Interviewer: The target is a DUF4406 domain-containing protein: MPVYVSGPMSKRKDYNFPKFHAVAAELRAQGKEVVNPAELAHNDDLTKDWSFYVREDLRAMLDCDEIVLLPGWRGSKGARLELRVAKALGMRVTEWA

The starting design is a nanobody: EVQLVESGGGLVQPGGSLRLSCAASGFTLSDFPASWVRQAPGKGLEWIGTILDEDYTKYNPSLKSLVTISRDNSKNTLYLQMNSLRAEDTATYYCAAEEDYGSPRREFGMDYWGQGTTVTVSS

Structure prediction before any mutation:
Amino acid sequence: MPVYVSGPMSKRKDYNFPKFHAVAAELRAQGKEVVNPAELAHNDDLTKDWSFYVREDLRAMLDCDEIVLLPGWRGSKGARLELRVAKALGMRVTEWA
Amino acid sequence: EVQLVESGGGLVQPGGSLRLSCAASGFTLSDFPASWVRQAPGKGLEWIGTILDEDYTKYNPSLKSLVTISRDNSKNTLYLQMNSLRAEDTATYYCAAEEDYGSPRREFGMDYWGQGTTVTVSS
Repeated sequence: MPVYVSGPMSKRKDYNFPKFHAVAAELRAQGKEVVNPAELAHNDDLTKDWSFYVREDLRAMLDCDEIVLLPGWRGSKGARLELRVAKALGMRVTEWA
Repeated sequence: EVQLVESGGGLVQPGGSLRLSCAASGFTLSDFPASWVRQAPGKGLEWIGTILDEDYTKYNPSLKSLVTISRDNSKNTLYLQMNSLRAEDTATYYCAAEEDYGSPRREFGMDYWGQGTTVTVSS
């Protein structure tokens, strides 16, 4: 089952997408299937309400069995929410060094 | 309890330099974008700059040559270095931090504020 990558976006340079992509590439090189929210189609329109992105990200996360937390996740409302849902779903939690 | 406490204000002569500190407690400062904002007597808030990442800081273009923002993660402390100070730099200086939303939607606004430290530039 896939690994979901979670972390800060909205207040970071380039939406932190380069970090998401780099971590996703490393996980895939390890042979893991990865859901990377920075690759999702909802990123084609950056004008939606926060709840739109939350819904789409959570839908993508529901089929994952692990969440990988990027540096700075504690300062992110979205990442903290995703972690809470991940724990409720019994997903494995890994903090990316 | 989340707190931001500024220090290092005081009286300084024109042309002088001053470094302000902002100590954070109850949270890890490096997890949040952190900013300096000032308010001169009788004026509105003026954004000075924001450190977004270890290697990315944005500045108010009108102040960029006069100030430097840095952070010491081992001390959980944000700094503002000010040089070539003028009377117009007299203000209360505030430290502030912002929550990230974990999505590509930009949000504006400061979520946590310190009480401020006063800098007076006078002969």

How does it sit?

Designer: Numbering each chain sequentially, the binder's CDR3 lies against target loop P8 to R12, reaching target W50 and Y53 and the stretch from G75 to R80. CDR1 meets target K11, R12 and G75, and CDR2 meets target R12 and K13. These structures and all effects on binding are computed estimates, presumably sensible but unmeasured. The starting design is our first reference.

Interviewer: What does G102V do in CDR3?

Designer: It is predicted to impair binding severely. The glycine backbone hydrogen-bonds to target S76, and the mutant cannot be placed reliably. There may be no room for a branched side chain.

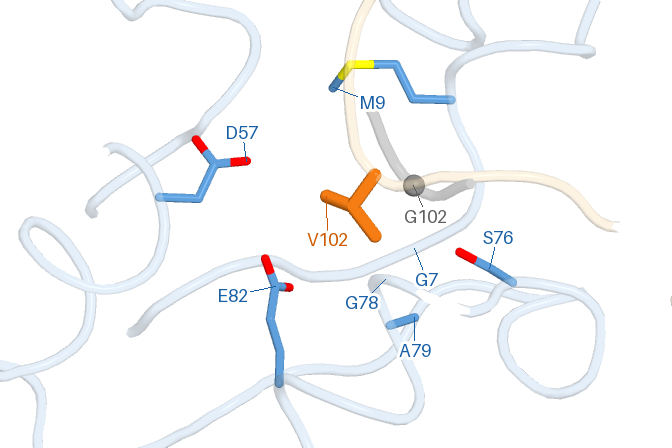
G102V near target D57 and S76, with the old side chain gray, the new one orange and target residues blue. Only one of the repeated predictions is pictured each time, with dashes for its possible hydrogen bonds; the description keeps to bonds found in a majority of the models.

Interviewer: And R106L?

Designer: Predicted affinity decreases. Arginine hydrogen-bonds to the backbone of target S10 and R12 and rests against Y15. Leucine's side chain cannot form such bonds, and its pose is uncertain.

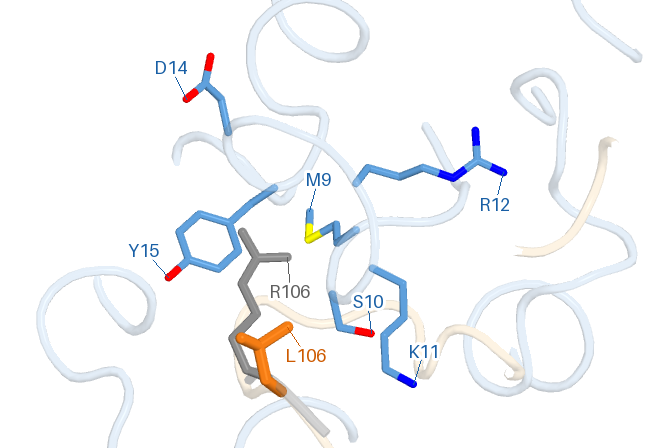
R106L beside target S10, R12 and Y15.

Interviewer: What about R105L+G109L?

Designer: That mutant is expected to be a weaker binder. Binder R105 bonds to the target K48 backbone and touches D49 and Y53, while binder G109 only grazes target K11. No dependable pose emerges, and neither substitution can be blamed alone.

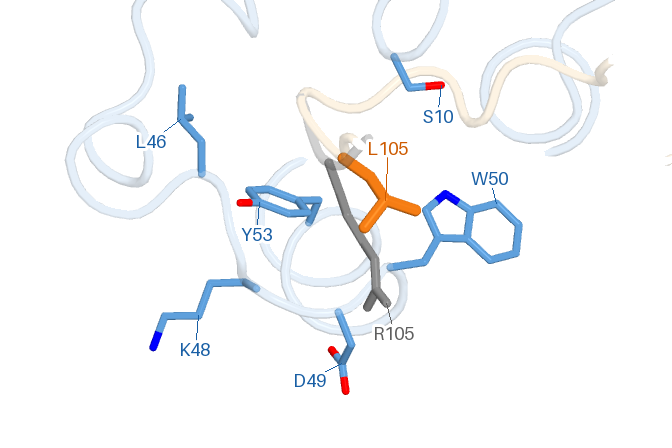
R105L beside target K48, D49 and Y53.

Interviewer: How does F32T fare in CDR1?

Designer: It brings a large predicted loss. The phenylalanine ring covers target G75. Threonine is probably too small to replace that surface, though the mutant's placement is unresolved.

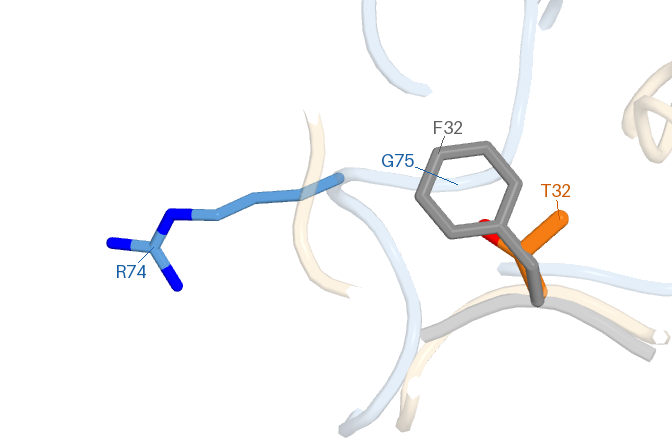
F32T near target R74 and G75.

Interviewer: Back in CDR3, what about R106Q?

Designer: Predicted binding is about unchanged, so the reference stays. Glutamine keeps the bond to the target S10 backbone but loses R12 and Y15. Binder E107 gains a backbone bond to target K11, and binder P104 leaves target F17. Compared with leucine, this suggests that donating a hydrogen bond matters more than charge.

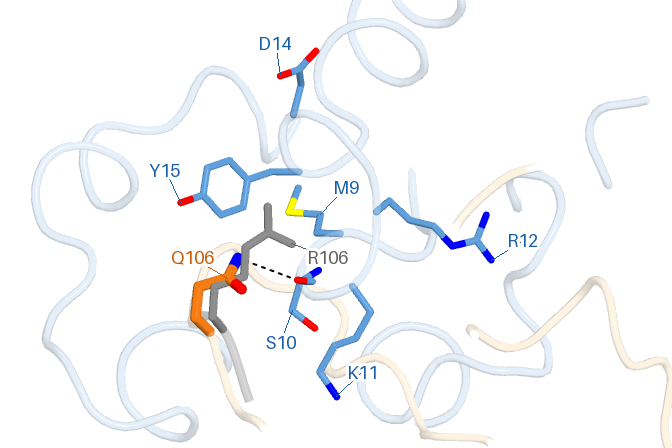
R106Q beside target S10, R12 and Y15.

Interviewer: And E99Q+Y101M?

Designer: The pair is predicted to diminish binding, with no reliable pose. It removes binder E99's salt bridge to target R80 and the aromatic ring lying against target W50 and K77. Either loss could be responsible.

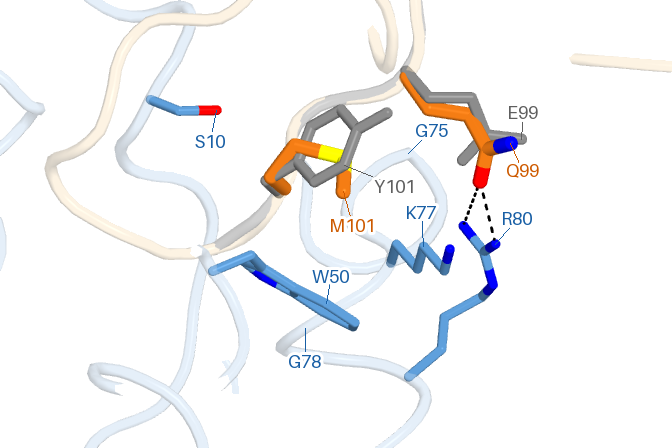
E99Q+Y101M near target W50, K77 and R80.

Interviewer: What happens with D53M+Y56I in CDR2?

Designer: A predicted loss. Binder D53 pairs with target R12, and binder Y56 leans on target K13. The replacements offer neither charge nor ring, but their effects cannot be separated and the pose is uncertain.

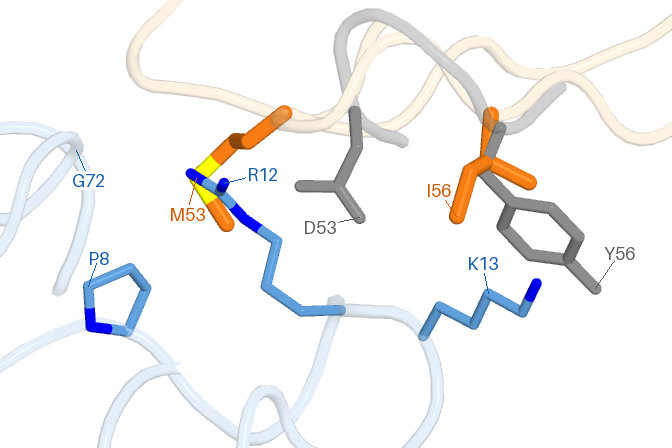
D53M+Y56I laid onto the earlier design's pose, near target R12 and K13.

Interviewer: What does D100Y do in CDR3?

Designer: Predicted affinity decreases sharply. Aspartate nestles into the target loop, hydrogen-bonding to the backbone of M9, S10 and K11 and to the S10 and S76 side chains. A small carboxylate suits such a cluster of donors. Tyrosine presumably cannot fit, and no convincing complex results.

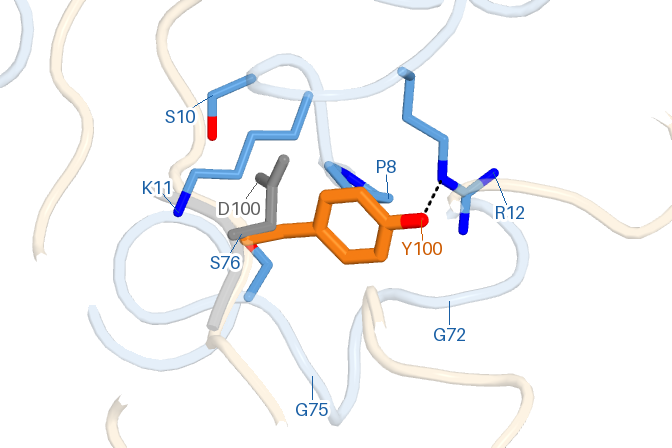
D100Y among target S10, K11 and S76.

Interviewer: And E98Q?

Designer: It is predicted to impair binding. Glutamate forms a salt bridge with target K11. Glutamine is similar in size but neutral, which points to charge, although the mutant's placement is unclear.

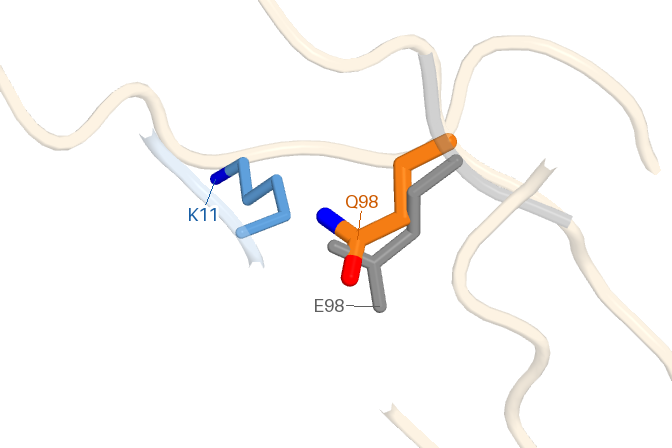
E98Q beside target K11.

Interviewer: How about R105Y?

Designer: This is a predicted gain, and it becomes the reference. Tyrosine gives up the bond to target K48, keeps D49 and Y53, and adds W50, while its backbone bonds to target S10. A ring plausibly suits this aromatic patch. Nearby contacts shift too: binder Y101 settles against target S10 and K11, while binder R106 releases target R12.

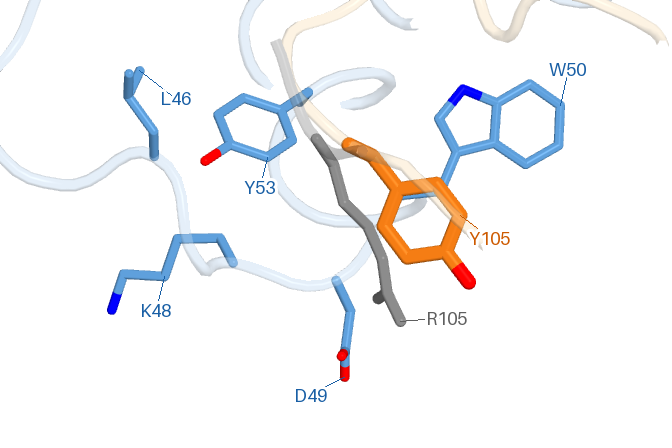
R105Y beside target D49, W50 and Y53.

Interviewer: From there, what about Y105S?

Designer: It is expected to be a weaker binder. Serine touches only target W50, and binder E99 and D100 also lose contacts. It seems too short to span the patch.

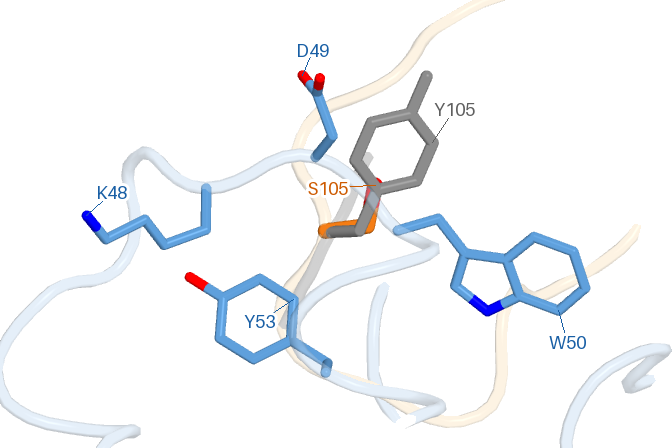
Y105S beside target D49, W50 and Y53.

Interviewer: And next door, P104I?

Designer: It is predicted to boost binding and joins R105Y in the reference. Isoleucine keeps target Y15, L46 and Y53, exchanging M9 and A41 for F17 and N43. It may fill this largely hydrophobic pocket better than proline.

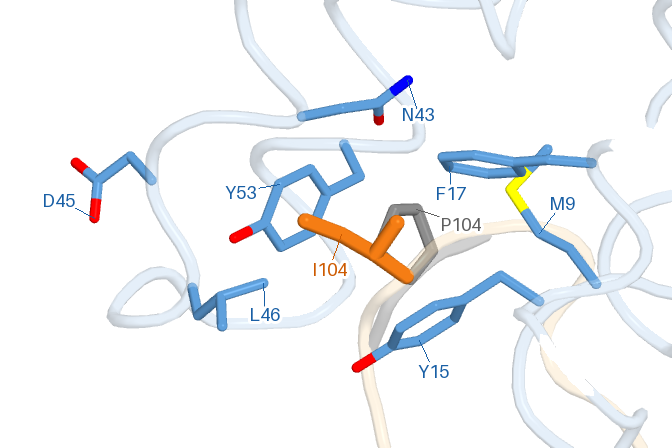
P104I among target Y15, F17, N43, L46 and Y53.

Interviewer: What does Y101F do?

Designer: Predicted affinity holds about level, so tyrosine stays. Phenylalanine still lies against target S10, K11, W50 and K77, though a backbone bond to target G78 disappears. The hydroxyl appears dispensable.

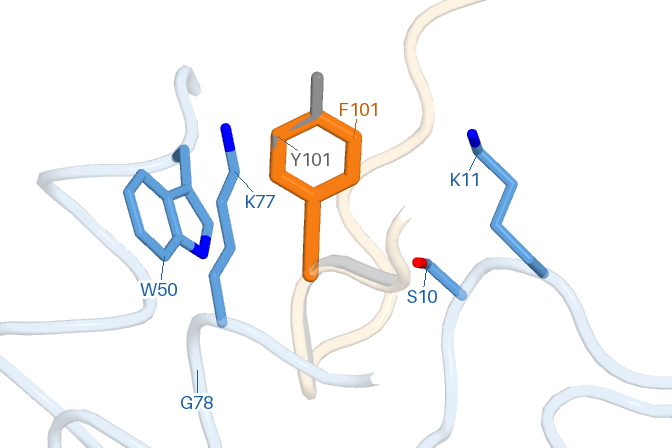
Y101F near target W50, K77 and G78.

Interviewer: And Y105L?

Designer: That is a large predicted loss, with no trustworthy pose. Leucine lacks the flat ring that covered target D49, W50 and Y53, so hydrophobicity alone seems insufficient. The contacts don't explain why it costs more than serine.

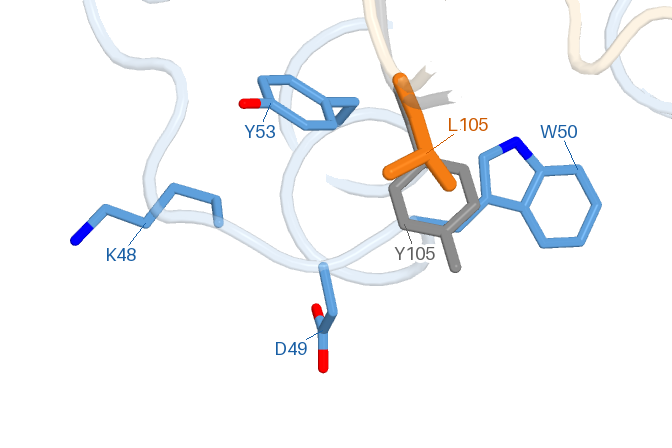
Y105L beside target D49, W50 and Y53.

Interviewer: What about L52R+S103T, across CDR2 and CDR3?

Designer: This mutant is expected to be a stronger binder and becomes the reference. Leucine only brushed target K11 and R12, whereas arginine hydrogen-bonds to the K11 backbone. Threonine keeps serine's backbone bond to target S10 and contact with Y53, and adds W50, perhaps through its extra methyl. Binder D53 also gains a bond to target K13, and binder F108 meets target K11. Neither substitution can be credited separately.

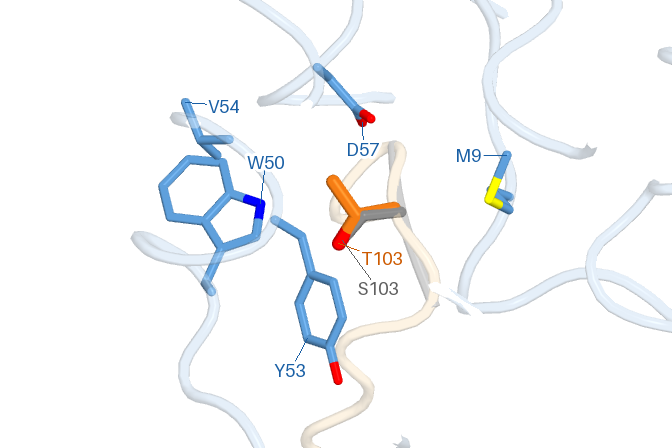
S103T near target W50 and Y53.

Interviewer: How does Y105P fare?

Designer: It is predicted to diminish binding greatly. Proline retains only target Y53, and binder D100 and Y101 no longer press against target S10. Besides covering less surface, proline may strain the loop.

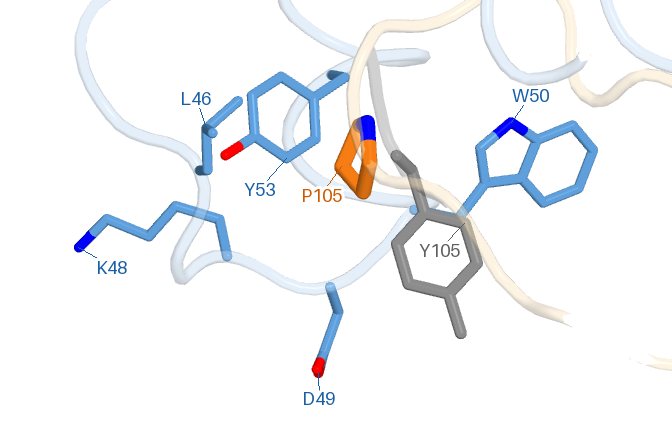
Y105P beside target D49, W50 and Y53.

Interviewer: And E99H?

Designer: Predicted affinity decreases steeply. Histidine still touches target K77 but loses the salt bridge to R80 and the backbone bond to K11. This basic surface probably favors an acid.

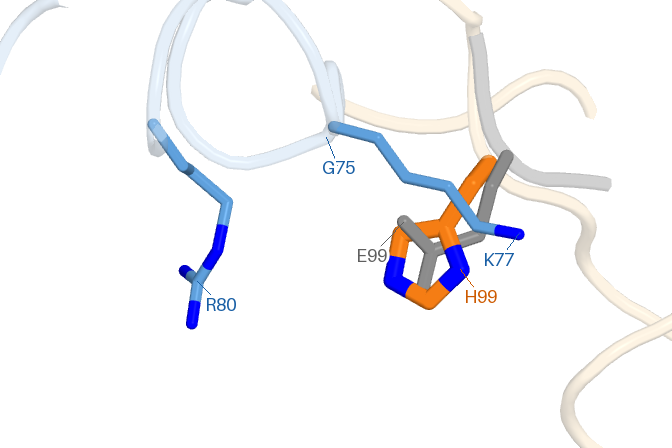
E99H near target K77 and R80.

Interviewer: Which design comes out best overall?

Designer: The one carrying L52R+S103T+P104I+R105Y, which has a confidently modelled interface and is expected to be a much stronger binder than the start: EVQLVESGGGLVQPGGSLRLSCAASGFTLSDFPASWVRQAPGKGLEWIGTIRDEDYTKYNPSLKSLVTISRDNSKNTLYLQMNSLRAEDTATYYCAAEEDYGTIYREFGMDYWGQGTTVTVSS

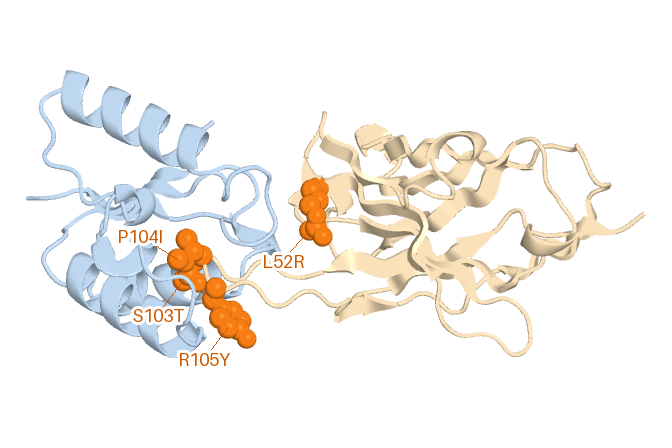
The whole final complex, target pale blue and binder pale orange, with the side chains of L52R+S103T+P104I+R105Y as orange spheres.

Interviewer: So what does this target want from a binder?

Designer: The predictions favor an interface carried by CDR3, beginning with three acids: E98 for target K11, E99 for target R80, and D100 for the target loop around S10. After them they favor an aromatic ring at binder position 101, glycine at 102, isoleucine at 104, tyrosine at 105 against target W50 and Y53, and a hydrogen-bond donor at 106. Binder F32 supports this from CDR1, R52 and T103 are favored as a pair, and D53 and Y56 are better kept than jointly replaced.

They disfavor removing those acids, putting bulky side chains at binder 100 or 102, trading the ring at 32 or 105 for a smaller side chain, and placing leucine at 106, where the target offers backbone hydrogen bonds.